A binding site that mixes acidic, basic and amide side chains with a few aromatic rings poses a problem of compensation: each polar group that a binder buries gives up water and needs a partner in return. Here the site lies on the RNA-binding domain of transcription termination factor Rho from Streptobacillus moniliformis, and the binder is an antibody Fv. All structures and binding outcomes here are computed, not measured.

Target sequence: LIYSYGELDIINETYGFLRNTPQNIDVYVSNSQIKKFGLRQGDVIVGEVRKPLNDEKNFGLLKLIYVNGEK

Starting Fv: VH: QVQLQQSGPRLVRPSQTLSLTCAISGDSVSTLKVSWNWIRQSPSRGLEWLGYTLLRSFWDNDYAVSVKSRITVNPDTSRNQFTLQLNSVTPEDTALYYCARDISDGSLGYWGQGTLVTVSS VL: QSALTQPASVSGSPGQSITISCTGTSSDLGDDNVVSWYQQHPDKAPKVLLYYDNKRASGVSSRFSGSKSGNTASLTISGLQAEDQADYHCSSIAYGPRYVFGGGTKLTVL

Modelled complex:
Amino acid sequence: LIYSYGELDIINETYGFLRNTPQNIDVYVSNSQIKKFGLRQGDVIVGEVRKPLNDEKNFGLLKLIYVNGEK
Amino acid sequence: QVQLQQSGPRLVRPSQTLSLTCAISGDSVSTLKVSWNWIRQSPSRGLEWLGYTLLRSFWDNDYAVSVKSRITVNPDTSRNQFTLQLNSVTPEDTALYYCARDISDGSLGYWGQGTLVTVSS
Amino acid sequence: QSALTQPASVSGSPGQSITISCTGTSSDLGDDNVVSWYQQHPDKAPKVLLYYDNKRASGVSSRFSGSKSGNTASLTISGLQAEDQADYHCSSIAYGPRYVFGGGTKLTVL
């Protein structure tokens, strides 16, 4: 299990990236995850992530744990 | 009224570099958080997304695994356009190439007119 | 080999309904992936029909509808008309993000 945290940067009102992560690699956040949890630009998110696979560039958010310090 | 106008050669020889340009009107390539994409289409593979350039906190790029070692997509802010370079082409790169911009629903809402590129001796 | 699988062709008569399927892996077309559908007439660029699985783009007839269940998305066209004869492509935003497309379906209206 790998954990990460960062500030959500939403792209074109669809998907996003967690920025300023401890791994210094952005975490991809899908459109469905943003809609499911009502995430907004600038939210601070803590979650379980997976490492980039193959030629993937970013980590991927697997499970959301905290949004702005709240479960 | 975003419009994308493509230009570039129609014939490229094997082992050379395919270079295409997509000129933008009605928008800026530097518009934050929109992606500028290249897609190609062939009878055998259908539509195939190749890659994008995107301005967010930095100019960000990503590419399809199948071409990642050979492709570059670059913005050209001074001319308000973006380009595709595909190195070391083979006849398998023969296709109709499109540029496209995403829209706020995540789909590719604006497309260029297409450029048919043949890779042949 | 396309990331998403569509039938190569489908056909129907005017007034009928048809459905085009689009299937992918859980990573390409799963709970975290939204699906779009594009219509492409000969010698034209693709044009978005549906986004967010089932939302119609502006100006698109209510005869076009979409759904997604499991790892399969479906485009349904009711009341087929001659002008519906075209190629239809599904796509999703896969991890990364990276766009992935189906192989395309040629619809013939007989």
């Amino acid at each position: 299990l790998i954990y990460s945290y960062g500030e959500l940067d939403i792209i074109n009102e669809t998907y996003g990236f967690l920025r300023n992560t401890p791994q210094n690699i952005d975490v991809y956040v899908s459109n469905s995850q943003i809609k499911k949890f009502g995430l907004r630009q600038g939210d601070v998110i803590v979650g379980e992530v997976r490492k980039p696979l193959n030629d993937e560039k970013n980590f991927g958010l697997l499970k959301l744990i905290y949004v702005n310090g709240e479960k | 009224q975003v419009q994308l106008q493509q230009s570039g050669p129609r014939l490229v020889r094997p082992s050379q570099t395919l270079s295409l340009t997509c000129a933008i009107s009605g928008d800026s390539v530097s518009t934050l958080k929109v992606s500028w994409n290249w897609i190609r289409q062939s009878p055998s593979r259908g539509l195939e997304w190749l890659g994008y350039t995107l301005l967010r906190s930095f100019w960000d790029n990503d590419y399809a695994v199948s071409v990642k070692s050979r492709i570059t997509v670059n913005p050209d802010t001074s001319r308000n356009q973006f380009t595709l370079q595909l190195n070391s082409v083979t006849p398998e790169d023969t296709a109709l190439y499109y540029c496209a911009r995403d829209i706020s629903d995540g789909s590719l809402g604006y497309w260029g007119q297409g450029t048919l590129v043949t890779v042949s001796s | 080999q396309s990331a998403l699988t569509q039938p190569a062709s489908v056909s129907g008569s005017p007034g009928q309904s048809i459905t085009i399927s689009c299937t992918g892996t859980s990573s390409d077309l799963g709970d975290d992936n939204v699906v779009s559908w594009y219509q492409q007439h000969p010698d034209k660029a693709p044009k978005v029909l549906l986004y967010y699985d089932n939302k119609r783009a502006s100006g698109v007839s209510s005869r076009f509808s979409g759904s997604k269940s499991g790892n399969t998305a479906s485009l349904t066209i009711s009341g087929l008309q001659a002008e519906d004869q075209a190629d239809y492509h599904c796509s999703s935003i896969a991890y990364g993000p990276r766009y992935v497309f189906g192989g395309g379906t040629k619809l013939t209206v007989l």

The prefixes H: and L: mark the antibody's heavy and light chains, and unprefixed residues belong to the target. Numbering runs sequentially along each chain. Every mutant is made from the template, the best design so far.

At the start, H:Lys33, H:Arg56 and H:Asp60 form salt bridges with Asp9, Asp26 and Lys57, respectively. CDR-H3 meets the loop bearing Asn12 and Glu13, while CDR-L3 covers the strand residues Tyr15, Phe17 and Tyr28.

With the starting Fv as the baseline, H:Ser104Lys, L:Ala94Val, L:Tyr95His and L:Pro97Gly together raise predicted affinity greatly. The smaller L:His95 gives up the tyrosine's contacts with Phe59 and Gly60 but hydrogen-bonds to Arg50, while L:Gly97 largely withdraws from the aromatic rings. H:Lys104 lies against Glu13 and adds a backbone hydrogen bond to Asn12, and L:Val94 only grazes Tyr28. The credit cannot be divided, and all four changes enter the template.

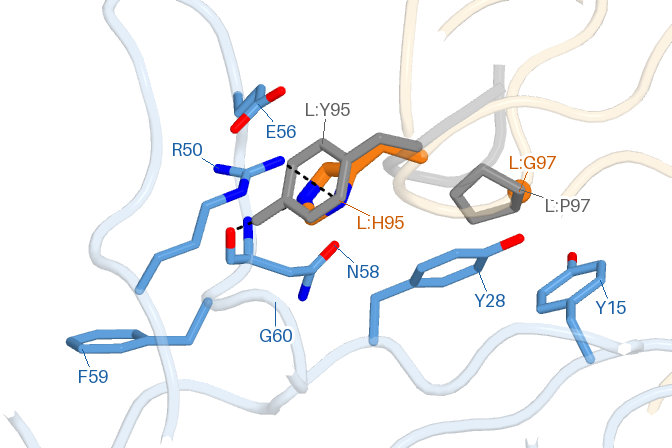
L:Tyr95His and L:Pro97Gly near Tyr15, Tyr28 and Arg50, with old side chains gray, new ones orange and target residues blue. In every panel, a dashed line is a polar contact in that particular model; the text counts only contacts that most of the models share.

The mutant combining H:Val34Ile, H:Lys104Ser, L:Val94Ala and L:His95Tyr is predicted to bind worse. The restored tyrosine rests on Arg50 without the hydrogen bond, the serine scarcely reaches Glu13, and H:Ile34 loses a faint contact with Asn12. Since L:Gly97 is retained, it seems insufficient to sustain the earlier gain in this setting. The template stands.

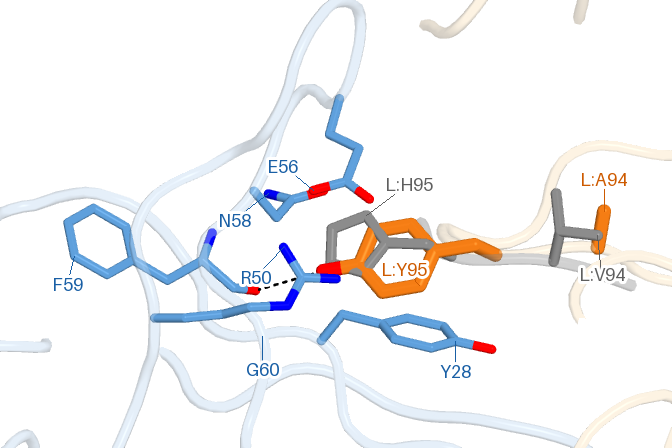
L:His95Tyr and L:Val94Ala beside Tyr28, Arg50 and Glu56.

With H:Asp105Asn in place, the modelled target is engaged slightly better than by the template. This CDR-H3 aspartate sits near Glu13, so a neutral amide probably relieves repulsion, although a main-chain hydrogen bond with Asn12 is lost. The change is kept.

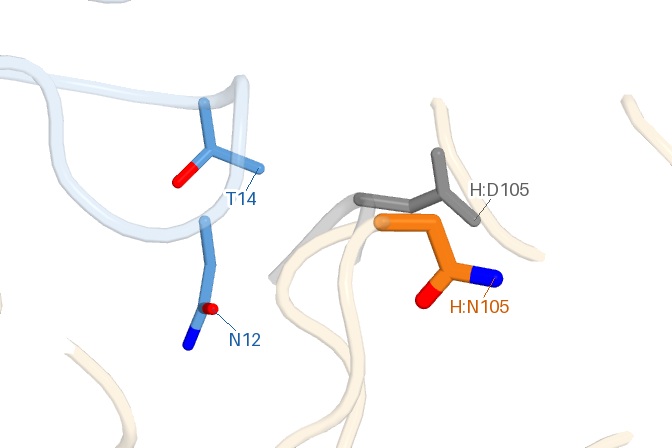
H:Asp105Asn beside Asn12 and Thr14.

As a result of H:Ser57Arg and L:Asp32Asn, much predicted affinity is lost. In the template, L:Asp32 of CDR-L1 hydrogen-bonds to Ser30 and Ser32 at the start of a helix, a favorable place for a negative charge, and H:Ser57 lies near Arg19. Removing that charge or bringing two arginines together could be costly, but the mutant cannot be placed reliably on the target. Neither change is kept.

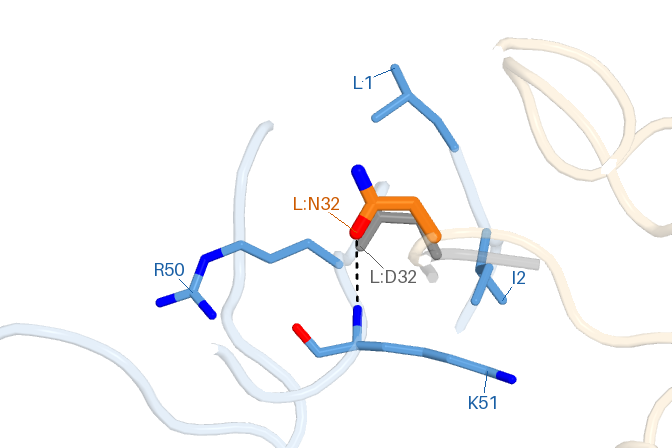
L:Asp32Asn, with the template overlaid on the mutant's pose, near Leu1, Ile2, Arg50 and Lys51.

If the binder undergoes H:Lys104Ser, H:Asn105Asp, L:Val34Asp and L:His95Pro, its complex is expected to form far less readily. Proline still touches Tyr28 and Glu56 but lacks histidine's hydrogen bonds to Arg50 and the Asn58 backbone, and an acid returns to CDR-H3. A new hydrogen bond from L:Asp34 to Asn31 apparently cannot compensate, and the mutant is set aside.

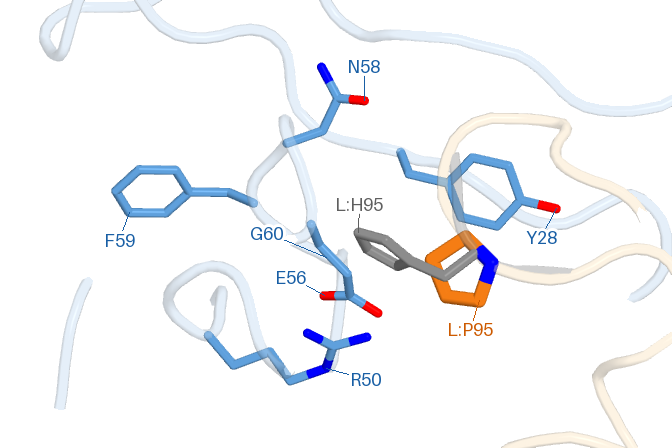
L:His95Pro among Tyr28, Arg50, Glu56 and Asn58.

With H:Arg56Tyr, H:Asp60Glu, L:Asp32Ile and L:Gly97Met in place, the binder is predicted to underperform the template badly. Its pose is too uncertain to read, so only the old contacts offer clues. Tyrosine cannot reproduce the arginine's salt bridges to Asp9 and Asp26, nor isoleucine the aspartate's bonds to Ser30 and Ser32. The other changes add length beside Lys57 and bulk beside Tyr15 and Tyr28. None is retained.

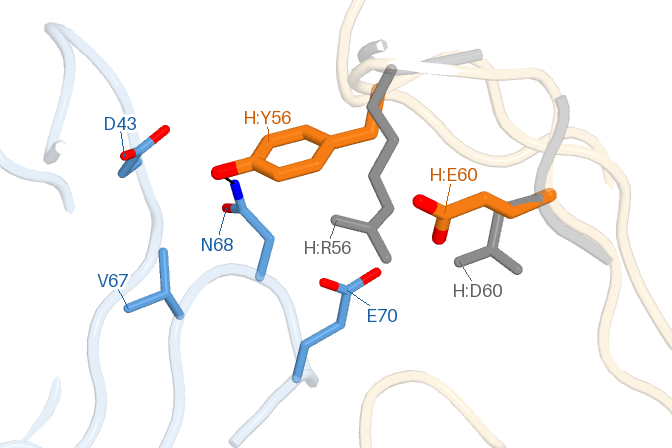
H:Arg56Tyr and H:Asp60Glu, with the template overlaid on the mutant's pose, near Asp43, Val67, Asn68 and Glu70.

Relative to the template, L:Asn54Ser keeps predicted affinity near baseline. Neither side chain at this CDR-L2 position makes lasting contact with the target, which probably explains the indifference. The asparagine stays.

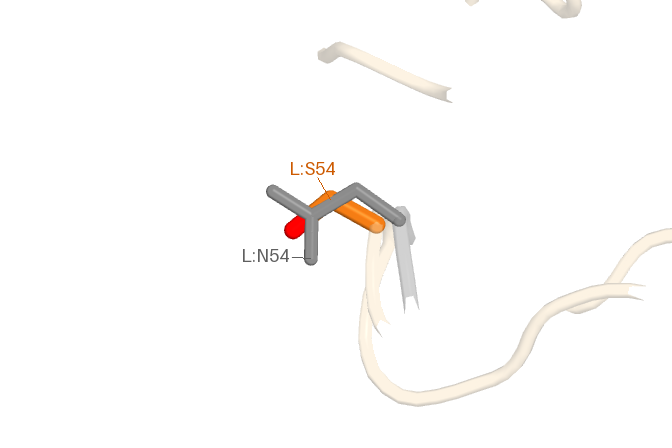
L:Asn54Ser, with no target residue close enough to draw.

The H:Arg56Lys mutant is predicted to bind about as well as the template. Lysine preserves this CDR-H2 position's salt bridge to Asp26 and its contact with Phe17, trading the Asp9 bridge for packing against Ile11. Either long, positive side chain appears to serve, and the template keeps arginine.

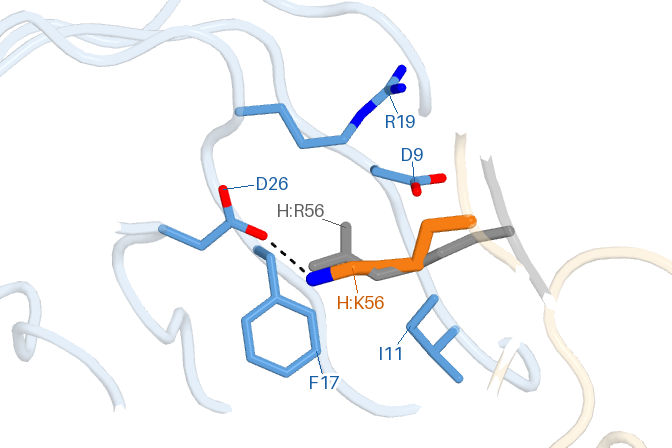
H:Arg56Lys among Asp9, Ile11, Phe17, Arg19 and Asp26.

With H:Ile103Asp, H:Lys104Ser, L:His95Arg and L:Gly97Pro in place, predicted engagement of the target is far worse. L:Arg95 gains a salt bridge to Glu56 but brings positive charge close to Arg50, where histidine offers a hydrogen bond. CDR-H3 also becomes more negative in the vicinity of Glu13. These electrostatic costs may outweigh the proline's renewed packing on Tyr15, Phe17 and Tyr28. The template is unchanged.

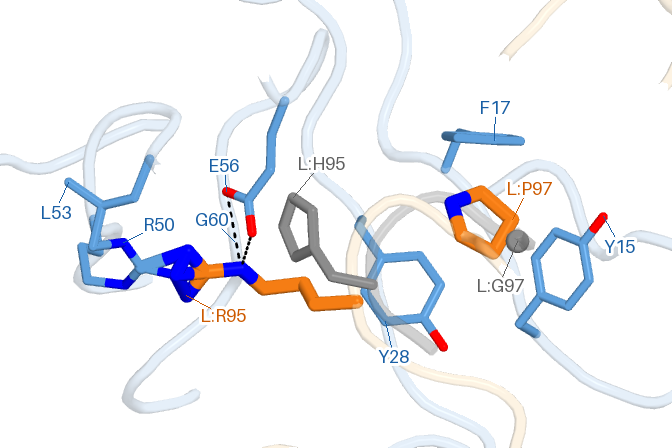
L:His95Arg and L:Gly97Pro near Tyr15, Phe17, Tyr28, Arg50 and Glu56.

As a result of H:Lys33Asn, H:Lys104Gln, L:Asp31Ile and L:Asp32Ser, computed affinity falls steeply, and no dependable pose emerges. In the template, H:Lys33 of CDR-H1 pairs with Asp9, lies along Ile11 and hydrogen-bonds to Gln41 and the Ile10 backbone. A short, neutral asparagine is unlikely to do all this, though losing both acids near Ser32 may matter as much. The changes are discarded.

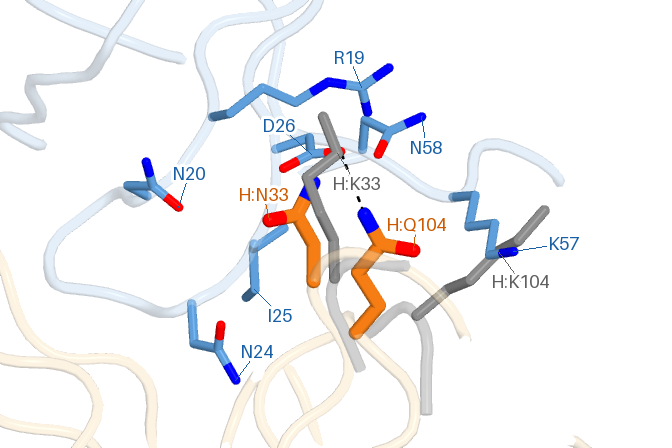
H:Lys33Asn and H:Lys104Gln, with the template overlaid on the mutant's pose, near Arg19, Asp26 and Lys57.

If the binder undergoes H:Lys104Gln alone, its complex is expected to form about as readily. Glutamine lies against Glu13 as lysine does and also reaches Asn12. A positive charge therefore seems dispensable here, and the preceding loss probably stems from the other changes. Lysine remains in the template.

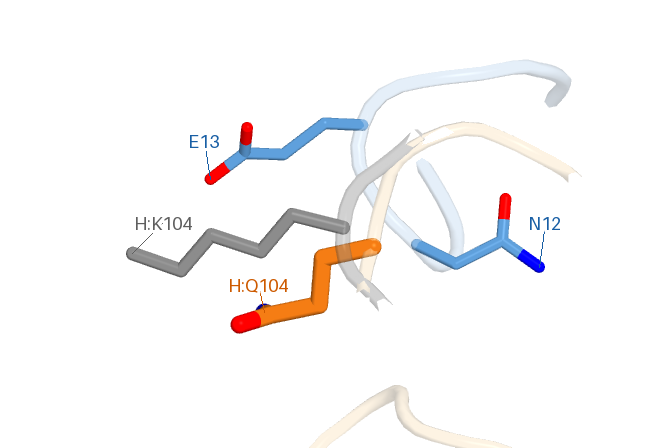
H:Lys104Gln beside Asn12 and Glu13.

With H:Ser35Thr and H:Ile103Gly in place, the binder outperforms the template in predicted affinity. Threonine in CDR-H1 extends serine's light contact with Asn12 to Ile11 and Tyr15, whereas glycine gives up isoleucine's marginal contact. H:Lys33 and H:Asn105 gain main-chain hydrogen bonds with Asn12, and L:Tyr52 bonds to Thr14, while the bonds from H:Lys33 to Gln41 and H:Asp102 to Asn12 disappear. The benefit may thus be indirect, arising as the loops settle differently. Both changes are carried forward.

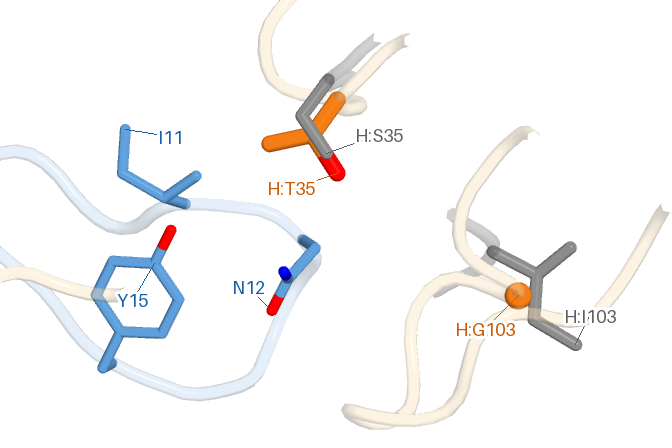
H:Ser35Thr and H:Ile103Gly near Ile11, Asn12 and Tyr15.

Against this new baseline, H:Lys104Tyr and L:His95Tyr lower predicted affinity. H:Tyr104 only brushes Glu13. L:Tyr95 adds hydrogen bonds to the Phe59 and Gly60 backbone but again lacks the one to Arg50, suggesting that the choice of partner can matter more than extra bonds. Neither change is adopted.

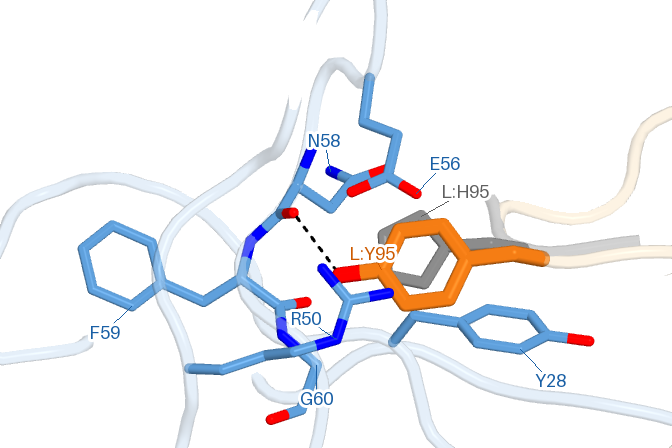
L:His95Tyr among Tyr28, Arg50, Phe59 and Gly60.

The mutant carrying H:Asp102Asn and L:Val34Tyr is predicted to bind worse. H:Asn102 turns a packing contact with Asn12 into a hydrogen bond, and L:Tyr34 reaches beyond Asn31 to Ser32 and Lys35 on the helix. However, H:Asn105, H:Gly106 and L:Asp31 lose their backbone bonds to Asn12, Thr14 and Ser32, respectively, so the local gains may come at the expense of the overall fit. The template stands.

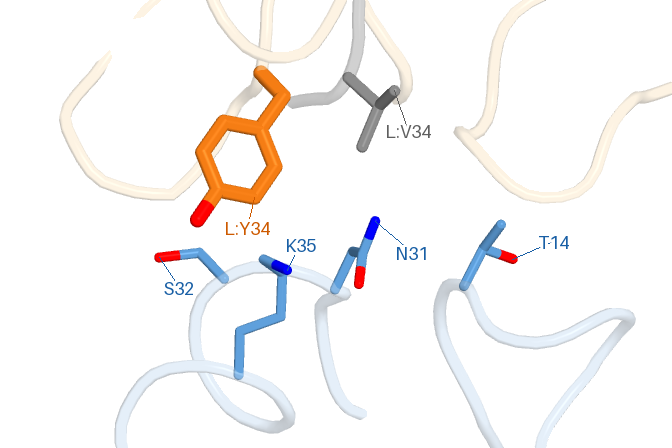
L:Val34Tyr near Thr14, Asn31, Ser32 and Lys35.

With L:Val94Ala and L:Gly96Pro in place, the modelled target is engaged far worse than by the template. Alanine grazes Tyr28 as valine does, and proline packs more closely than glycine against Tyr28 and Asn58, so the contacts do not explain the loss. Proline may restrict the CDR-L3 backbone unfavorably. Both changes are dropped.

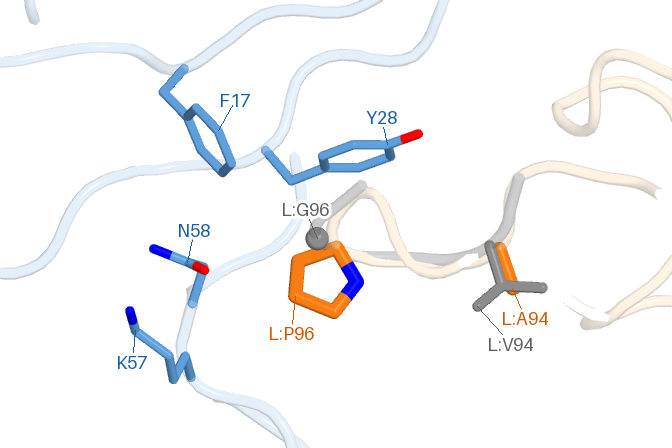
L:Gly96Pro and L:Val94Ala near Phe17, Tyr28, Lys57 and Asn58.

The best design overall carries H:Ser35Thr, H:Ile103Gly, H:Ser104Lys, H:Asp105Asn, L:Ala94Val, L:Tyr95His and L:Pro97Gly, and is predicted to bind far better than the starting Fv, through a confidently modelled interface.

Final Fv: VH: QVQLQQSGPRLVRPSQTLSLTCAISGDSVSTLKVTWNWIRQSPSRGLEWLGYTLLRSFWDNDYAVSVKSRITVNPDTSRNQFTLQLNSVTPEDTALYYCARDGKNGSLGYWGQGTLVTVSS VL: QSALTQPASVSGSPGQSITISCTGTSSDLGDDNVVSWYQQHPDKAPKVLLYYDNKRASGVSSRFSGSKSGNTASLTISGLQAEDQADYHCSSIVHGGRYVFGGGTKLTVL

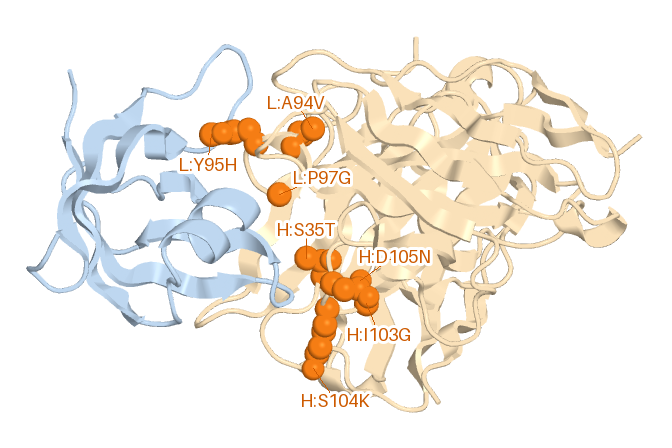
The final complex, with the target pale blue, the binder pale orange and side chains that differ from the start as orange spheres.

On the heavy chain, the predictions favor long, positive side chains facing Asp9 and Asp26: lysine at H:33, and arginine or lysine at H:56. The loop around Asn12 is held largely through backbone hydrogen bonds, with H:Thr35 and H:Gly103 favored as a pair, lysine or glutamine at H:104, and a slight preference for asparagine over aspartate at H:105.

On the light chain, they favor aspartate at L:32 for Ser30 and Ser32, and histidine at L:95 to lie on Tyr28 and hydrogen-bond to Arg50, set between L:Val94 and glycines at L:96 and L:97. They discourage replacing L:Asp32, enlarging L:Val34, introducing proline into CDR-L3 and placing positive charge against Arg50. These preferences, like that for H:Lys33, come from combined changes and are less certain than those tested singly.